Our target is a SiaC family regulatory phosphoprotein domain-containing protein from Salinivirgaceae. The site is a patch of beta strands, with an adjoining helix and the C-terminal tail.

Here is the target: MIFNEGDHHKPSIKFDKETGTLSVTGSSYPENAEKVYYPVLDWLSEFDFGQTPKMILHISLKYYNTATSKKLFEIIKKYNQAWKNGQKTEIRWEYMSDDEDMFESGRYYSELVEVPFHFIEIPD

And here is the starting binder, a nanobody: QVQLVESGGGLVQAGGSLRLSCAASGFTIDDYVAYWYRQAPGKEREWVAAILPYGDITRYADSVKGRFTISRDNAKNTVYLQMNSLKPEDTAVYYCNVQKLGKYPGSDKYWGQGTQVTVSA

Predicted complex (target, then binder):
Amino acid sequence: MIFNEGDHHKPSIKFDKETGTLSVTGSSYPENAEKVYYPVLDWLSEFDFGQTPKMILHISLKYYNTATSKKLFEIIKKYNQAWKNGQKTEIRWEYMSDDEDMFESGRYYSELVEVPFHFIEIPD
Amino acid sequence: QVQLVESGGGLVQAGGSLRLSCAASGFTIDDYVAYWYRQAPGKEREWVAAILPYGDITRYADSVKGRFTISRDNAKNTVYLQMNSLKPEDTAVYYCNVQKLGKYPGSDKYWGQGTQVTVSA
């Protein structure tokens, strides 16, 4: 399932049913974050987090703006609520090893939630 | 007691292929991100590829995209690097590295001792 293909200003947003992974990849500073993120947020509102052994949110962004930050937190909160309801969910935060700002951004979210929040360092 | 062992290196002509293996013992790799690195003589070690625990996501350095494939078999506790269309500039010692998933990067890191790959012109 593809919610957005991505471009210079908008992330790729895709769900892989085989692995149960929702991926947000690239860079995100759209003029209208609501239009970019509403389809996936609407889909998540009816989503059955119990359909596979684990439902994974994978964030791999080089850059994102404040409007995106709010939308990411909305998505993260849905995964956190599912975890608190006894569903098996996990968040993966991917960052480049030399990007301290992106690492700290993920740390900020990780301290606000109970869902397992794992950091994945990509050397480059 | 805890060990990663690379194998499958050797001498090959340009355009050839090799498959490297990295076998873990003393622990299971199921919850680990696996990486391949390489180091050529007189150069800094560079990252080559990464694969996440379920094999669902892979990442590659630009210099190897389309030629190298990382994979894993958790039942065999082993990570692989298939190297195709090899070039002389791929000559290096190749290292396997694994890092456990967790809230804090840098915990439970293990390195292999390396395997030599030599690509002749």

Numbering runs sequentially along each chain, without any antibody scheme. Nothing here is measured in a lab: every structure and outcome is computed. Each design makes one substitution in the parent sequence, the best binder so far.

## L52→I

The L52→I variant is predicted to bind the target better. In CDR2, leucine rests against target I120; isoleucine reaches both I120 and H58, so its earlier branch may fit this surface more snugly. Binder P53 gains a backbone hydrogen bond to target R92, while binder Y104 slips off target R107. We carry I52 forward.

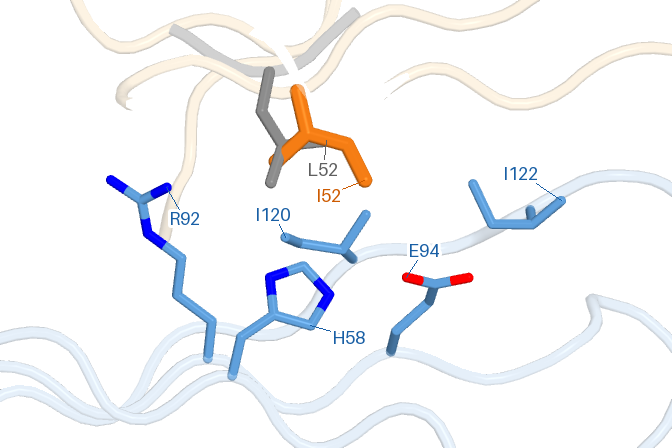
L52→I near target H58, R92 and I120, with the old side chain gray, the new one orange and target residues blue. The close-ups each come from a single predicted structure, whose polar contacts are dashed; the discussion ignores those that don't recur across predictions.

## Y35→L

By the model's reckoning, Y35→L gives a far weaker binder than the parent sequence. This CDR1 tyrosine hydrogen-bonds to the backbone of target E121 and lies against P123. Leucine has neither hydroxyl nor ring, and the complex cannot be placed reliably. Tyrosine stays.

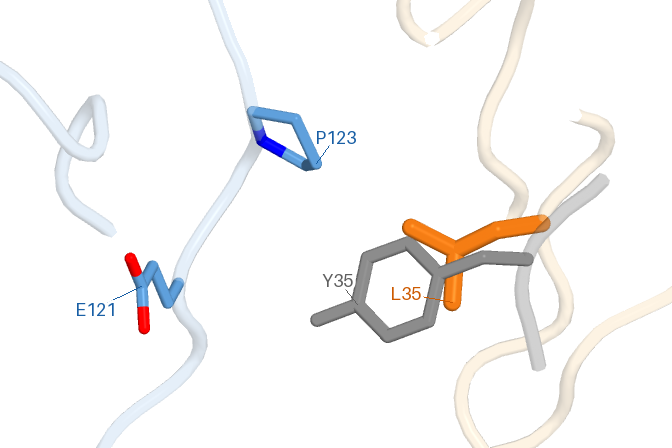
Y35→L beside target E121 and P123.

## G102→S

Were the binder to take on G102→S, we would expect improved binding. Both residues make the same backbone-to-backbone hydrogen bond from CDR3 to target F119, so the contacts don't explain the gain. Perhaps serine steadies the loop. S102 joins the parent sequence.

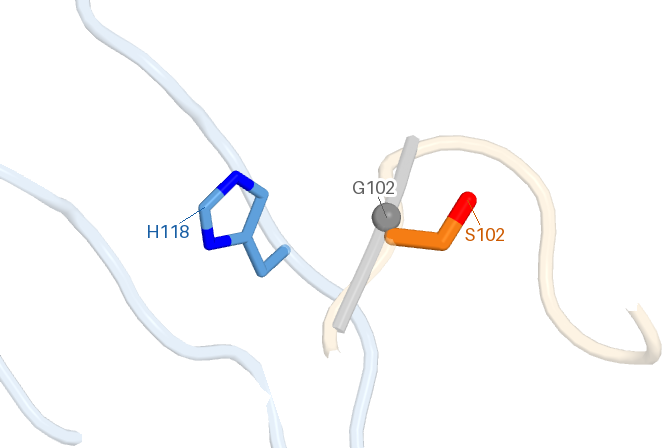
G102→S beside target H118.

## Y54→G

The Y54→G variant binds better in the prediction. The CDR2 tyrosine leans on target I56 and R92, whereas glycine only grazes T19 and R92. Less contact hardly explains a gain, though glycine may relieve crowding or ease the loop's turn. We keep G54.

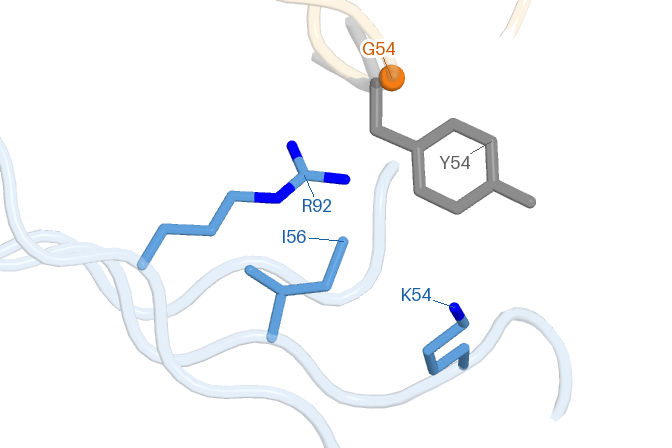
Y54→G near target K54, I56 and R92.

## K103→R

The model rates K103→R about as good a binder as the parent sequence. In CDR3, lysine's backbone hydrogen-bonds to target R107; arginine bonds instead to the backbones of target S110 and V115. Binder Y104, on R107 again in the parent, loses that contact. The trade appears even, and lysine stays.

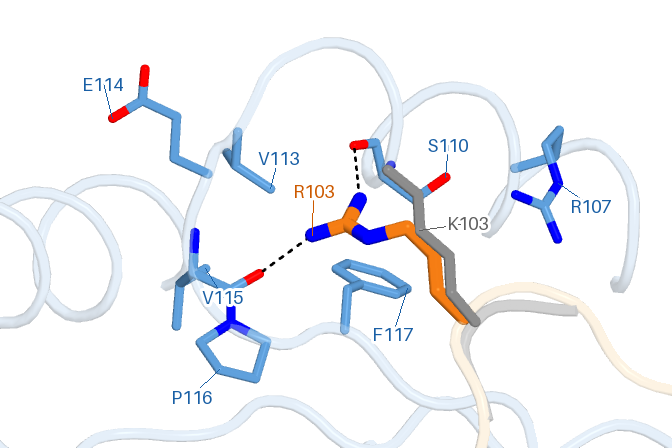
K103→R near target R107, S110 and V115.

## I52→V

With I52→V, the expected result is weaker binding. One carbon shorter, valine scarcely reaches target H58 and I120. Binder P53 loses its bond to target R92, and binder K103 and Y104 leave target R107. Binder D56 gains a hydrogen bond and packing with target T19, but nears the like-charged D16. Isoleucine's reach seems to matter, and we retain it.

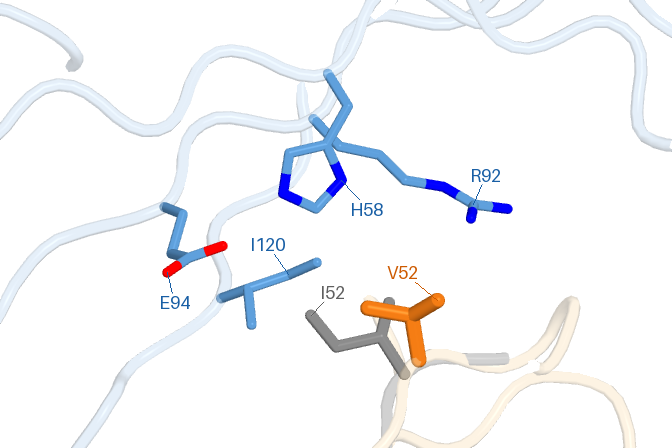
I52→V near target H58, R92 and I120.

## Y35→N

The Y35→N variant is predicted to bind far worse. Asparagine can donate hydrogen bonds, yet it misses target E121 and only brushes P123; both CDR3 contacts with target R107 go too. Taken with leucine, this suggests the position needs tyrosine's ring and far-reaching hydroxyl, so Y35 remains.

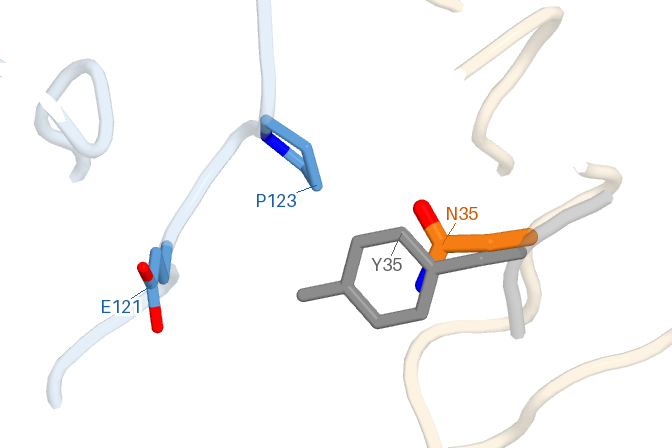
Y35→N beside target E121 and P123.

## S102→F

By the model's reckoning, S102→F makes a much weaker binder. Phenylalanine keeps the backbone bond to target F119 and adds packing against Y95 and F119. Those contacts don't explain the drop, although the bulky ring may strain the loop. We stay with serine.

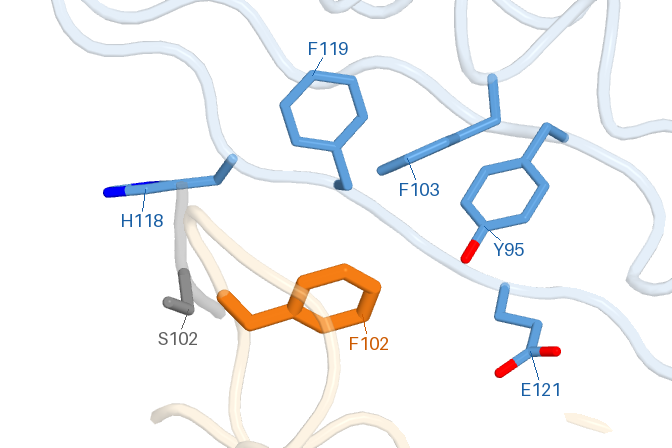
S102→F among target Y95, H118 and F119.

## R59→L

Should the binder take on R59→L, we would expect a large loss of binding. This CDR2 arginine forms a salt bridge with target E94 and lies along I122. Leucine cannot pair with the glutamate, and no dependable binding pose emerges. The charge pair probably anchors this side, and we keep it.

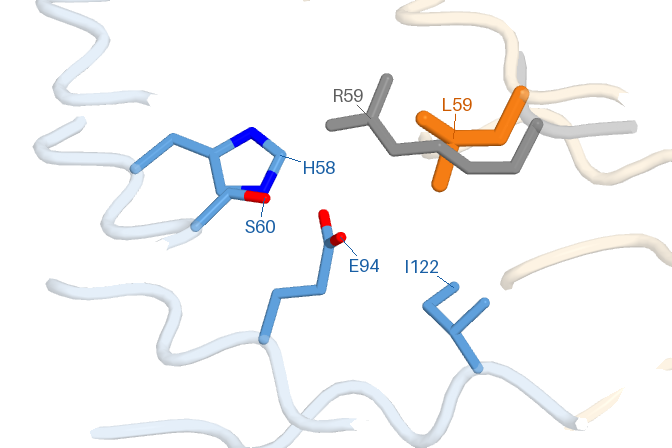
R59→L near target E94 and I122.

## Y104→R

The Y104→R variant binds far worse in the model. The CDR3 tyrosine sits against target R107, and aromatic rings make good partners for arginine. The new arginine, possibly repelled, finds no lasting contact, and binder K103 loses its bond to R107. Y104 is retained.

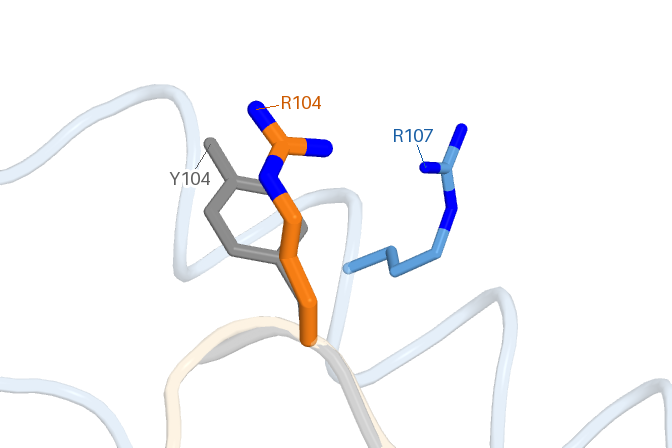
Y104→R beside target R107.

## L101→F

The model judges L101→F a far weaker binder than the parent sequence. Leucine, in CDR3, nestles against target H118 and I120. Phenylalanine touches both and adds R92, but binder S102 and K103 lose their backbone bonds to target F119 and R107. The ring probably displaces the loop, so leucine stays.

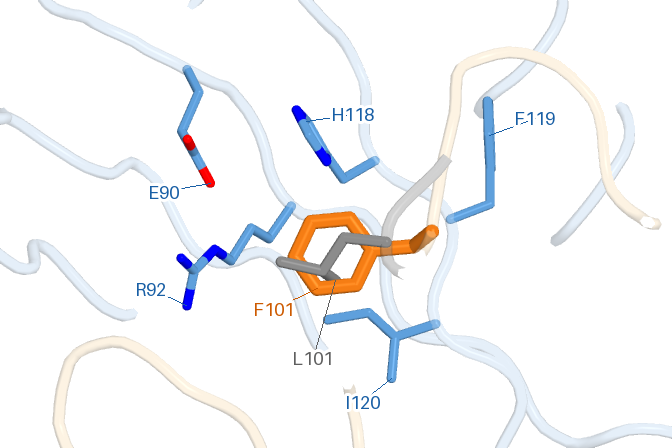
L101→F near target R92, H118 and I120.

## S102→R

With S102→R, the predicted result is a large loss of binding. Arginine merely skims target F117, H118 and F119. The backbone bond to F119 disappears, as does binder K103's bond to target R107. As with phenylalanine, bulk seems unwelcome, and we keep serine.

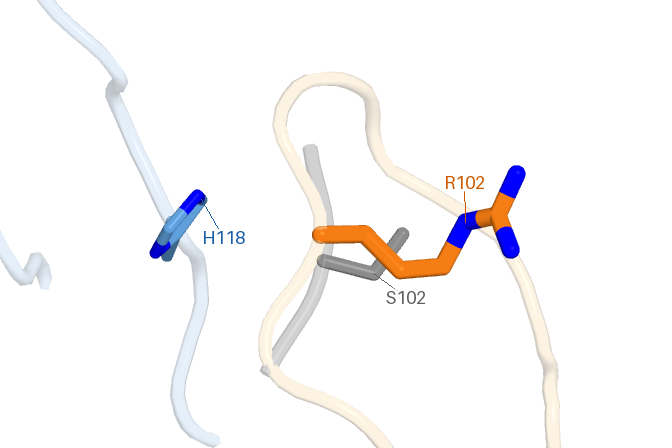
S102→R beside target H118.

## V33→L

The V33→L variant is expected to bind worse. Either CDR1 residue contacts target I120, but the larger leucine seems to nudge its neighbours. Binder L101 picks up target R92, while binder I52 loses target H58 and CDR3 lets go of target R107. Valine remains.

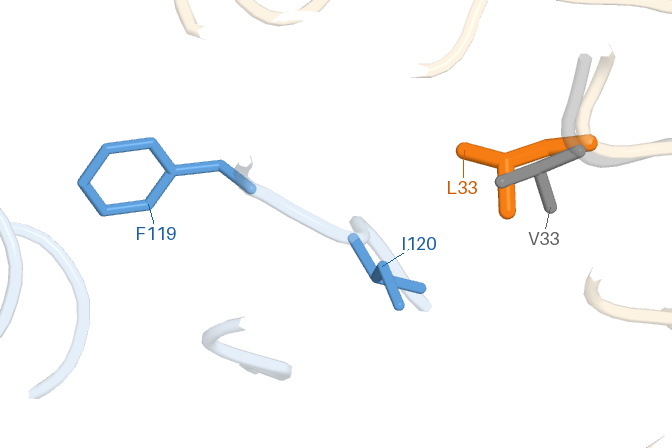
V33→L near target F119 and I120.

## K103→E

By the model's reckoning, K103→E binds much more weakly than the parent sequence. You might expect glutamate to pair with target R107. Instead it settles against target P116, and both its backbone bond and binder Y104's contact with R107 are lost. Lysine stays.

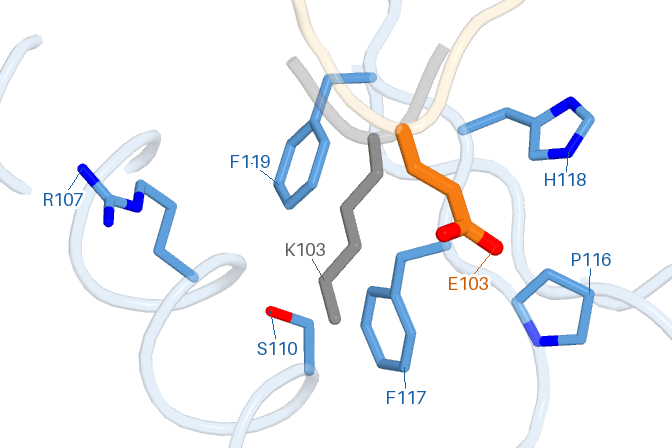
K103→E near target R107 and P116.

## S102→G

Were the binder to take on S102→G, we would expect a large loss of binding. This restores the original glycine, now alongside G54. The backbone bond to target F119 survives, but binder K103's bond to target R107 does not. That fits the idea that serine steadies the loop, and we retain it.

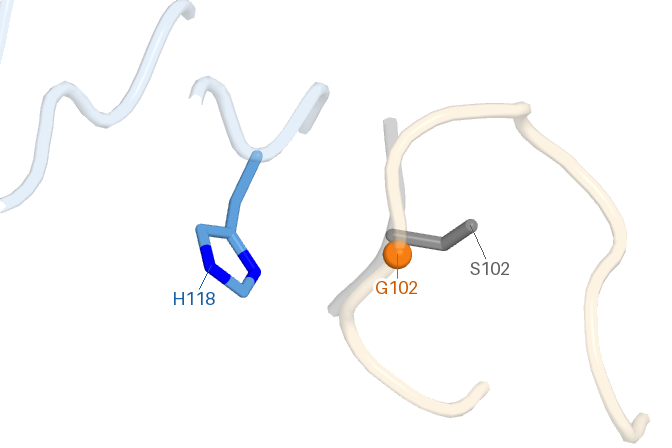
S102→G beside target H118.

## K103→N

The K103→N variant is predicted to bind far worse. Asparagine makes only glancing contact with target F117, H118 and F119, and neither it nor binder Y104 holds target R107. Since arginine is tolerated and glutamate is not, length, positive charge or both seem to matter here. We keep lysine.

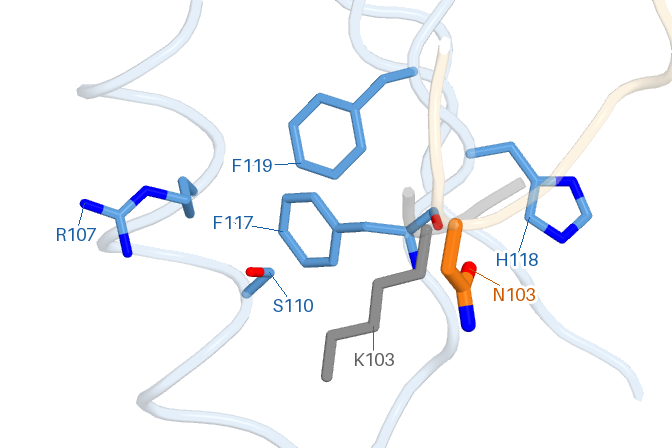
K103→N near target R107, F117, H118 and F119.

## What this target wants

The best design combines L52→I, Y54→G and G102→S. Its interface is modelled with confidence, and it is predicted to bind far better than the starting nanobody.

Here is its sequence: QVQLVESGGGLVQAGGSLRLSCAASGFTIDDYVAYWYRQAPGKEREWVAAIIPGGDITRYADSVKGRFTISRDNAKNTVYLQMNSLKPEDTAVYYCNVQKLSKYPGSDKYWGQGTQVTVSA

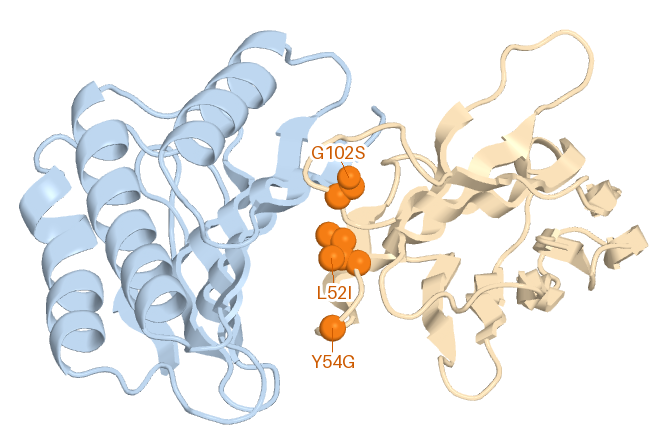
The final complex, with the target pale blue, the binder pale orange and the side chains that differ from the start as orange spheres.

The predictions favor a closely fitted hydrophobic cluster around target I120, made of binder V33, I52 and L101. They favor tyrosine at binder 35 to reach target E121 and P123, and arginine at 59 to pair with target E94. Binder Y37 and W47, in the framework, also cover target P123, though neither is varied here. At binder 54, glycine is preferred to tyrosine.

In CDR3, they favor a small serine at 102 with its backbone bonded to target F119, a long, positive side chain at 103, and tyrosine at 104 against target R107.

What they argue against is extra bulk at binder 33, 101 or 102, glycine at 102, a shorter side chain at 52, glutamate or asparagine at 103, and giving up Y35, R59 or Y104. On this surface, an added contact can be a poor bargain when the neighbouring ones come loose.